Designing a minibinder for a PWI domain

The surface this binder covers is mostly helical, a strip of hydrophobic side chains bordered by charged ones. It belongs to a PWI domain-containing protein from Ditrysia, and the 69-residue minibinder lays two helices against it. Every structure and outcome here comes from computation, not from measurement.

Target sequence: MEKKIRPWINKKIIEYIGEPEPTLVDFICNKVEAGSAPQGILDDVQMVLDEEAEVFVVKMWRLLIYELEAKRAGLHK

Starting binder: MSAFDKFIVRIIQQYLPLTDPLIPKIARKVARMKKAGDSSKAIKKNQAFLNEMISDYAKFSALKAEIES

Predicted complex (target, then binder):
């Protein structure tokens, strides 16, 4: 689950700031794994992503739900 | 519900209020971009994202209801 999200987060961070930032990627991944509310993550990344922060968090939660839905479907077959 | 099912429901419950205020915000952004004469590519990108959010909102609400049933 988190194994698929981390590469996506890394790719998006590169897209938004133009370079890899593994410390930021680790921070976001740790917050997601801890079950942090998306507003807390939004506040933390807004200083870096500015107006793109809301879009980033929404797309991340969308991906997370898709991954969980796929896993659930495999378990309930 | 299993712990996994509860986790999925929780993640959806976080998505819905995140997108509620953003949907009208992006809709207003698209309207401003059209009025300002922004590039067709930029307008289409934001419109596509808006459409995806609206569609996902309905889809994820239905998934949550299914899990909770």
């Amino acid at each position: 689950m988190e194994k698929k999200i981390r590469p996506w987060i890394n790719k998006k961070i590169i897209e938004y700031i133009g370079e890899p930032e593994p410390t930021l990627v680790d921070f976001i991944c740790n917050k997601v794994e801890a079950g942090s509310a998306p507003q807390g993550i939004l506040d933390d990344v807004q200083m870096v992503l500015d107006e793109e922060a809301e879009v980033f968090v929404v797309k991340m939660w969308r991906l997370l739900i898709y991954e969980l839905e796929a896993k659930r479907a495999g378990l309930h077959k | 519900m299993s712990a996994f099912d509860k986790f999925i429901v929780r993640i959806i419950q976080q998505y819905l209020p995140l997108t509620d205020p953003l949907i009208p915000k992006i809709a207003r952004k698209v309207a401003r971009m059209k009025k300002a004469g922004d590039s067709s590519k930029a307008i289409k990108k934001n419109q596509a994202f808006l459409n995806e959010m609206i569609s996902d909102y309905a889809k994820f609400s239905a998934l949550k209801a299914e899990i909770e049933s």

On the target, the strip runs from V58 through W61 and I65 to L68, with E54 at one end, R62 alongside, and E69 and R72 at the other end. Each trial changes the binder and compares the variant with the parent sequence, the best design up to that point.

1. E66H replaces a glutamate on the binder's second helix that forms a salt bridge with target R72. Which is predicted to bind more strongly, variant or parent sequence? Result: Neither; they look equivalent, so the parent sequence stays. The histidine only grazes R72, which suggests that this salt bridge contributes little.

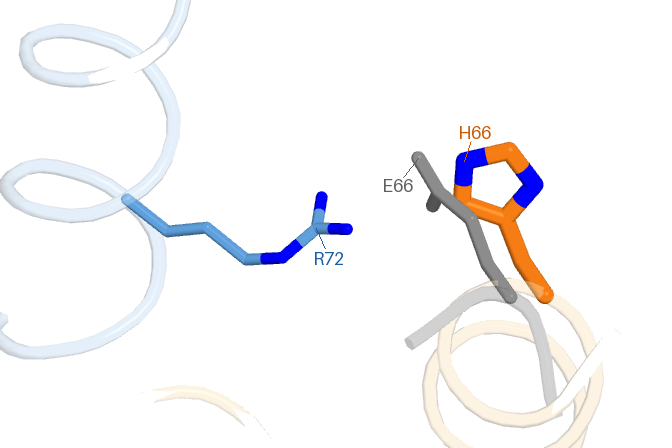
E66H beside target R72, with the old side chain in gray, the new one in orange and the target in blue. These views use one predicted model apiece and draw its polar contacts as dashes; the text counts only contacts that most of the models share.

2. I8V shortens a first-helix isoleucine that rests against target L68 and R72. What is the expected effect on binding? Result: Likely comparable to the parent sequence, and the change is not kept. Valine still reaches L68 but not R72, so the isoleucine's extra methyl group seems dispensable.

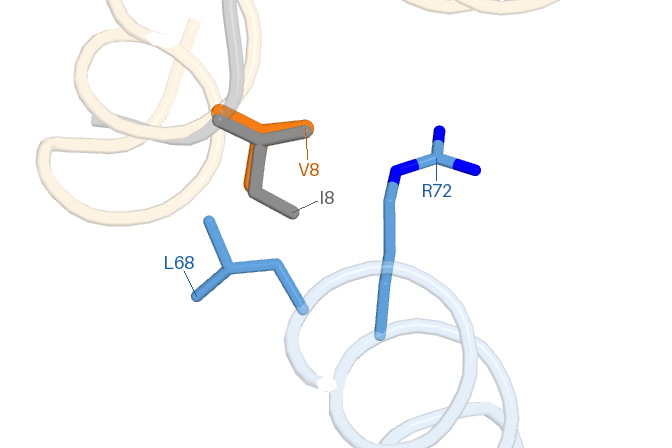
I8V with target L68 and R72.

3. D5Y puts an aromatic ring in place of a first-helix aspartate that pairs with target R72. Does it reduce predicted affinity? Result: Yes, affinity seems to decrease. Tyrosine lies against R72 and hydrogen-bonds to target H76, but the salt bridge is gone, as is a backbone hydrogen bond between binder I11 and target W61. The new contacts apparently fail to make up for the disturbance.

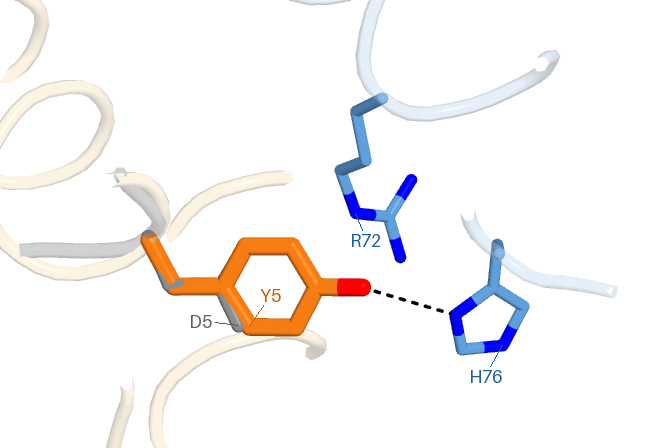
D5Y with target R72 and H76.

4. L22H/I67D replaces a first-helix leucine touching target E54 and V58, and a second-helix isoleucine touching target R72. Which sequence is modelled as the stronger binder? Result: The parent sequence. H22 hydrogen-bonds to E54 but leaves V58, D67 makes no lasting contact, and binder Q14 loses its hydrogen bond to target W61. Lost hydrophobic packing may be the cost, though neither change can be blamed alone.

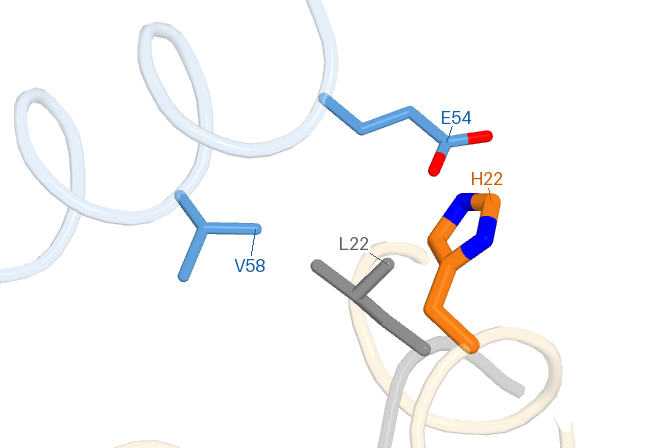
L22H with target E54 and V58.

5. I12L/F60M alters both helices where they meet target I65: binder I12 touches that residue, and binder F60 covers it along with target R62 and Y66. How is binding expected to compare? Result: Likely greatly impaired relative to the parent sequence. The variant cannot be placed on the target with confidence, so there are no new contacts to interpret. Both replacements are hydrophobic, which hints that shape matters at one or both positions.

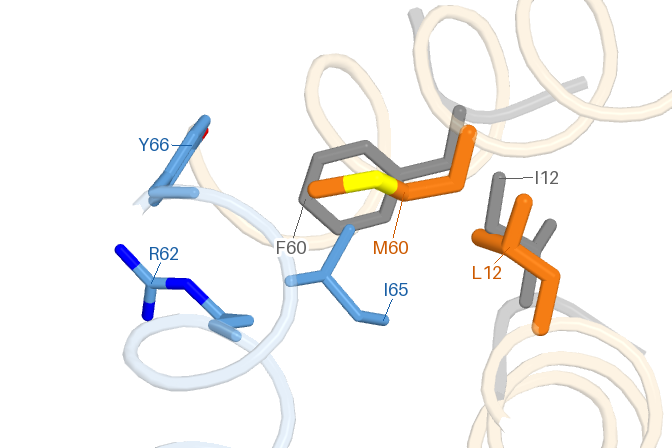
I12L/F60M with target R62, I65 and Y66.

6. K25R/D56Q changes a first-helix lysine paired with target E54, and a second-helix aspartate that pairs with target R62 and hydrogen-bonds to target Y66. Does predicted affinity fall? Result: No, it seems steady, and the parent sequence stays. R25 keeps the salt bridge to E54, while Q56 lies against R62 and keeps the bond to Y66. A negative charge at position 56 looks optional.

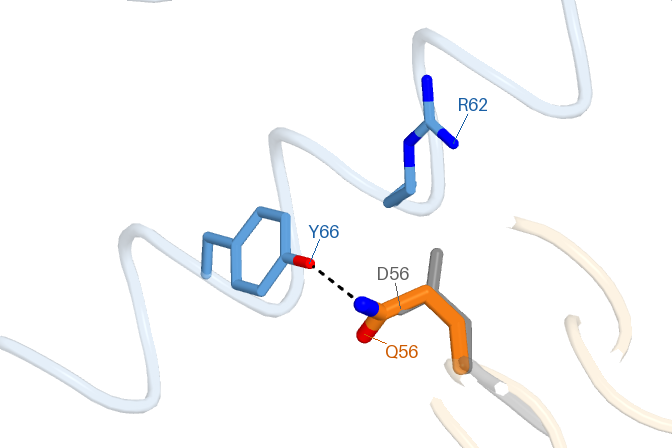
D56Q with target R62 and Y66.

7. I8R puts a long, positive side chain where isoleucine touches target L68 and R72. Which is predicted to bind more strongly? Result: The variant appears stronger and becomes the parent sequence. Arginine keeps both contacts and adds a salt bridge to target E69. That pairing probably outweighs both the like charge of nearby R72 and the loss of the contacts that binder D5 and I67 make with it.

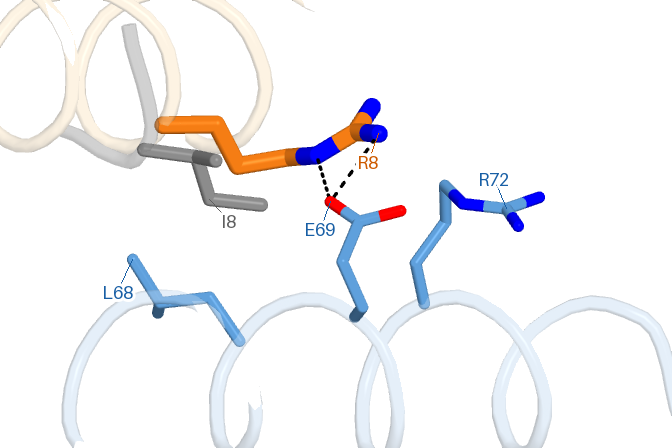
I8R with target L68, E69 and R72.

8. F7W enlarges a first-helix ring that sits against target M1 and L68. What binding outcome is expected? Result: Likely comparable, leaving the parent sequence in place. Tryptophan touches the same two residues, so its extra surface seems to find nothing useful to cover.

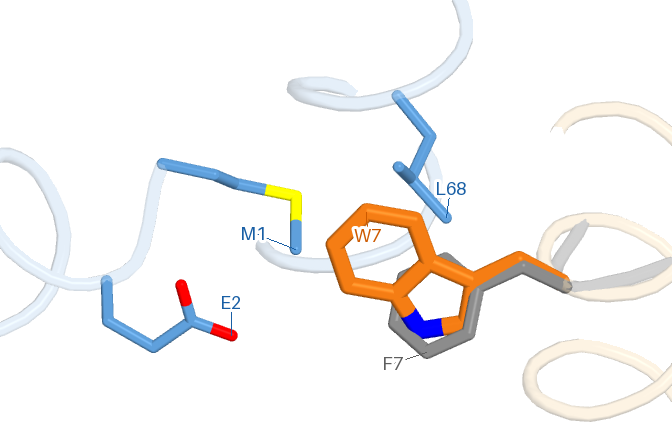
F7W with target M1, E2 and L68.

9. I26R/I54K gives positive charges to two positions, one on each helix, whose isoleucines have no stable contact with the target. Does this reduce predicted affinity? Result: No, affinity seems to increase, and both changes are carried forward. R26 forms a salt bridge with target E54, while binder K54 makes no lasting contact. Further bridges appear from binder K29 to target E51 and from binder E52 to target K59. Better charge matching may explain the gain, but this trial cannot divide the credit.

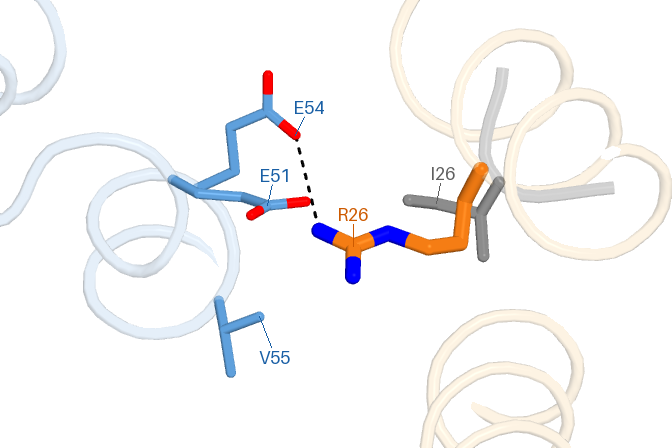
I26R with target E51, E54 and V55.

10. D56T swaps the aspartate paired with target R62 for a small, neutral side chain. How is binding expected to fare? Result: Likely on a par with the parent sequence, which stays. Threonine still touches R62 without a salt bridge, and binder K59 loses a hydrogen bond to target Y66. Binder F60 gains contact with R62, which may compensate.

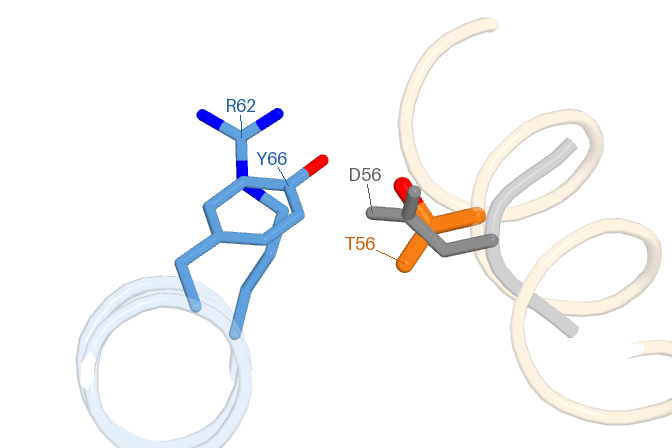
D56T with target R62 and Y66.

11. K25R/L63Y replaces the lysine paired with target E54 and a second-helix leucine resting on target E69. Which sequence has the higher predicted affinity? Result: The parent sequence. Both larger side chains only brush their partners. K25R is tolerated in trial 6, which casts suspicion on L63Y, but the arginine now has binder R26 beside it and loses its salt bridge, so either change could be responsible.

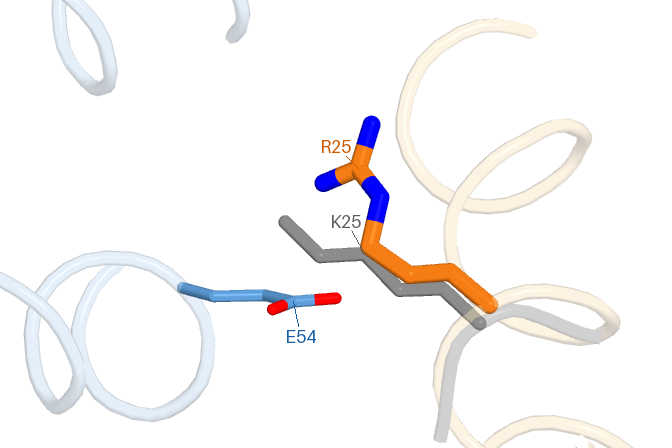
K25R with target E54.

12. L18I moves the branch point of a first-helix side chain that nestles against target P38, V57 and V58. Does it lower predicted affinity? Result: No, affinity seems steady, and leucine is retained. Isoleucine touches target P38 and Q39, and binder Q14 regains the hydrogen bond to target W61 that it loses in trial 9. The site appears to accept either hydrophobic shape.

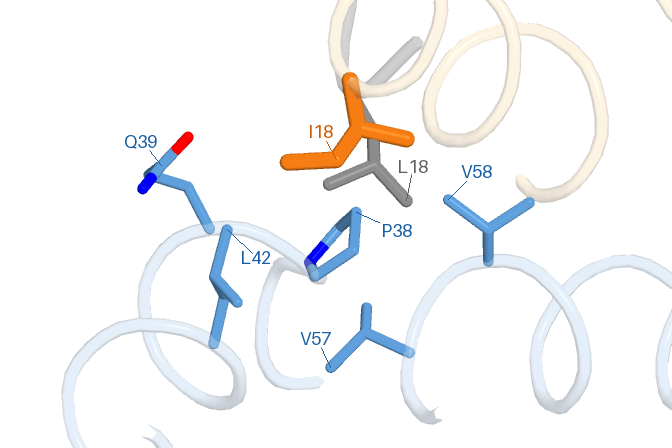
L18I with target P38, Q39, L42, V57 and V58.

13. D56Q, now on its own, removes the charge that pairs with target R62. Is the variant or the parent sequence predicted to bind more tightly? Result: Neither; they look equivalent, and aspartate stays. Glutamine rests against R62 and hydrogen-bonds to target Y66, while binder K59 loses its own bond to that tyrosine. As in trials 6 and 10, the salt bridge seems replaceable.

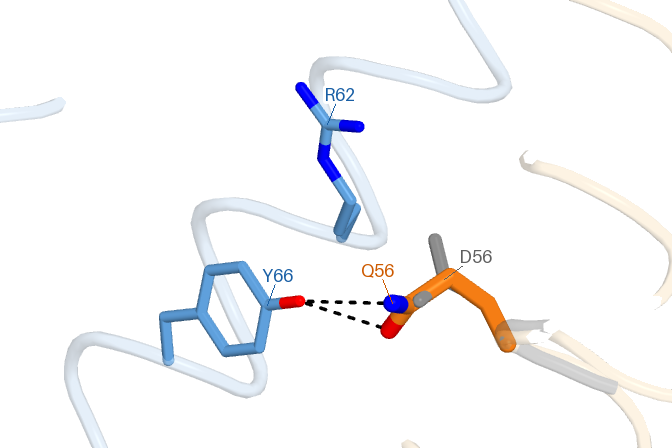
D56Q with target R62 and Y66.

14. R26Q neutralizes the arginine that forms a salt bridge with target E54. What is the expected effect on binding? Result: Likely comparable to the parent sequence, which keeps R26. Glutamine makes no lasting contact, and the bridge from binder K29 to target E51 also goes. These bridges alone therefore seem not to explain trial 9. Removing an isoleucine or adding binder K54 may matter, but the contacts do not settle it.

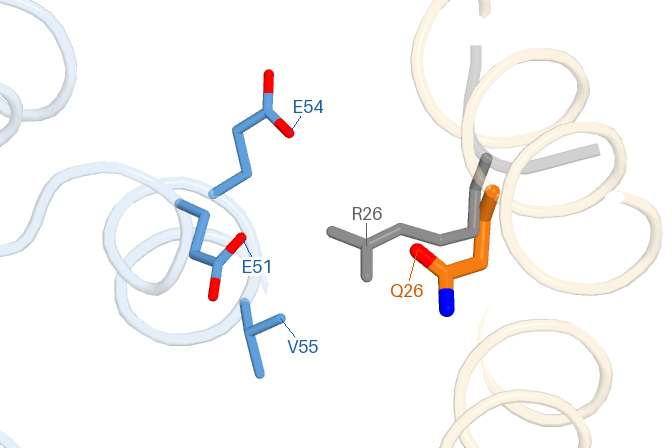
R26Q with target E51, E54 and V55.

15. F7H puts a smaller, more polar ring where phenylalanine touches target M1 and L68. Does it reduce predicted affinity? Result: No, affinity seems to increase, and the change joins the parent sequence. Histidine touches only L68, but binder F4 returns to L68 and binder Q14 again hydrogen-bonds to target W61. The first helix may sit better, although the same two contacts return in trial 14 without a gain, so they are at most a partial explanation.

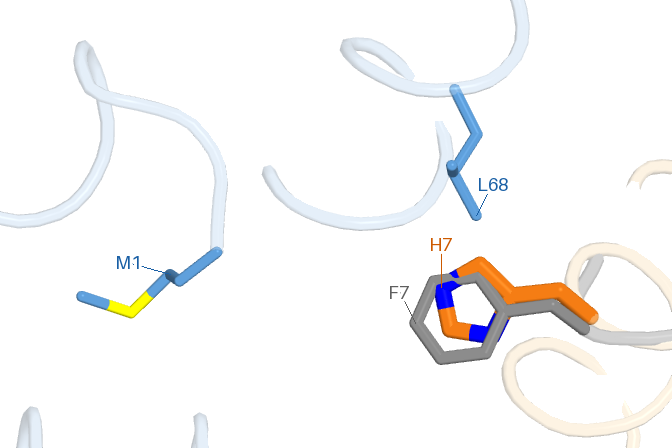
F7H with target M1 and L68.

16. R26M/F60K replaces the arginine paired with target E54 and the ring covering target R62, I65 and Y66. Which sequence is modelled to bind more strongly? Result: The parent sequence. M26 has no stable contact, and K60 reaches only I65. Since position 26 gives up its salt bridge harmlessly in trial 14, the likelier cause is F60K, which removes broad packing and brings a positive charge near target R62.

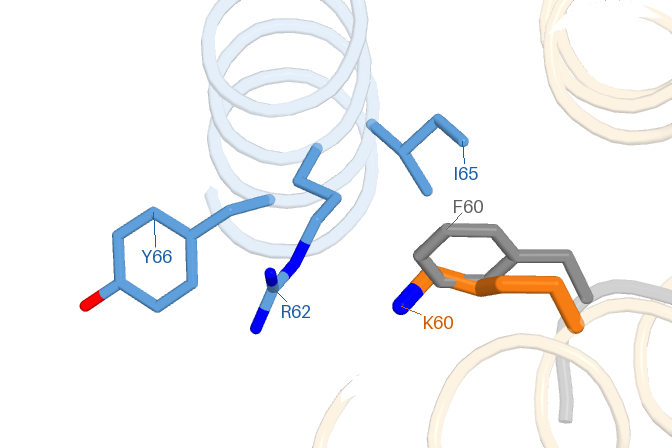
F60K with target R62, I65 and Y66.

17. H7I/I11T changes two first-helix residues, a turn apart, that both touch target L68. What binding outcome is expected? Result: Likely comparable, so neither change is kept. Both new side chains touch L68, and T11 also reaches target I65, while binder R8 slips off L68. This patch seems tolerant, though the two changes could be offsetting each other.

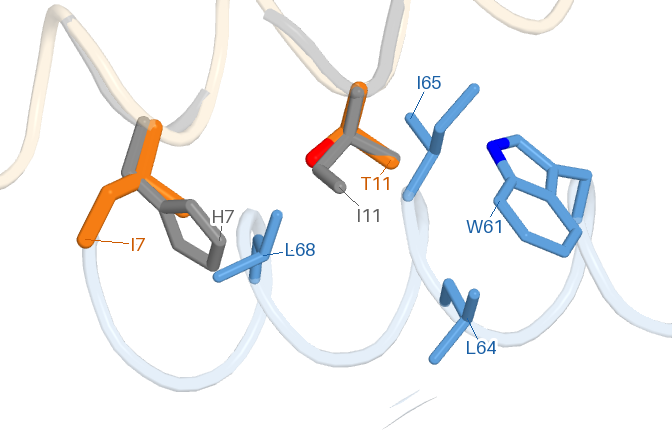
H7I/I11T with target W61, L64, I65 and L68.

18. Y15M puts a flexible chain in place of the first-helix tyrosine lying across target V58, W61 and I65. Does predicted affinity drop? Result: Yes, it seems to decrease. Methionine touches all three and target R62 as well, but binder Q14 loses its hydrogen bond to W61, and binder E52 loses its bridge to target K59. The rigid ring probably fills this site better and supports the surrounding contacts.

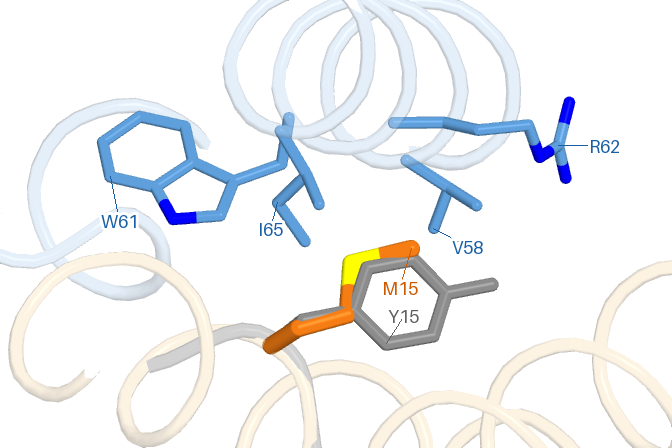
Y15M with target V58, W61, R62 and I65.

19. L18K introduces a charge where leucine now touches target P38 and V58. Which is predicted to be the stronger binder? Result: The parent sequence, by a wide margin. Lysine leaves both residues for target Q39 and L42, hydrogen-bonding to Q39, and the bond from binder Q14 to target W61 is lost. Isoleucine also leaves V58 in trial 12 without penalty, so the likelier problem is a charge at a hydrophobic site, together with the loss of P38.

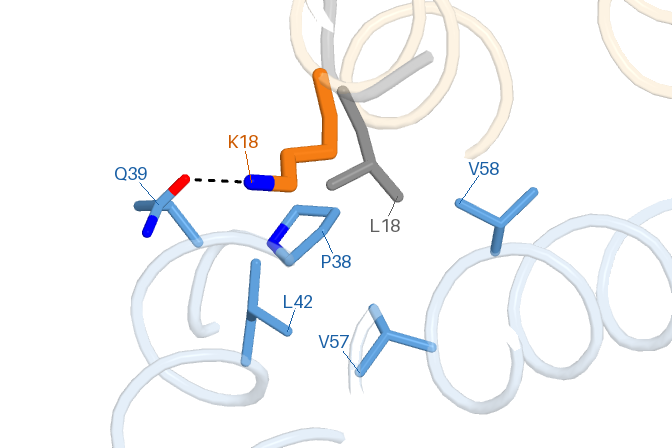
L18K with target P38, Q39, L42, V57 and V58.

The best design overall is the variant from trial 15, which carries F7H/I8R/I26R/I54K. It is predicted to bind far better than the starting sequence, and its interface is modelled with confidence.

Final binder: MSAFDKHRVRIIQQYLPLTDPLIPKRARKVARMKKAGDSSKAIKKNQAFLNEMKSDYAKFSALKAEIES

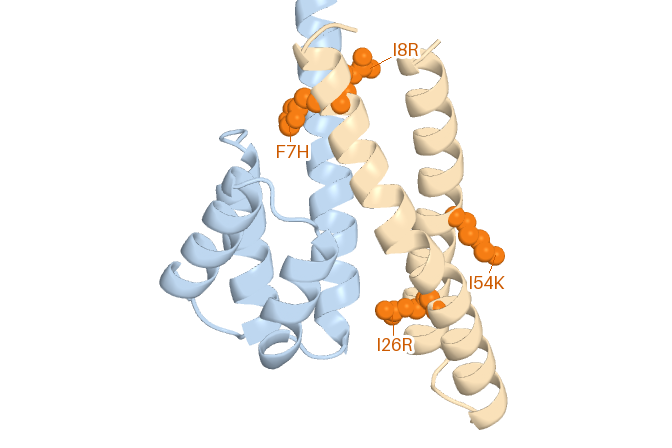
The final complex, with the target in pale blue, the binder in pale orange and the side chains that differ from the start as orange spheres.

So what does this target want from a binder? The predictions favor a well-fitted hydrophobic center: an aromatic ring at binder position 15 over target V58, W61 and I65, and leucine or isoleucine at position 18 against target P38. They also favor keeping binder I12 and F60 around target I65, although those two are changed only in pairs.

Around that center, they favor arginine at binder position 8, where it reaches target E69, and histidine over the larger rings at position 7. Arginine at 26 with lysine at 54 ranks above the two isoleucines, with glutamine serving about as well at 26. Binder positions 56 and 66 appear not to need their negative charges.

The changes the predictions most disfavor are lysine at position 18 and the I12L/F60M pair. Also best avoided are methionine at 15, tyrosine at 5, and the pairs L22H/I67D, K25R/L63Y and R26M/F60K, each of which gives up existing packing against the target.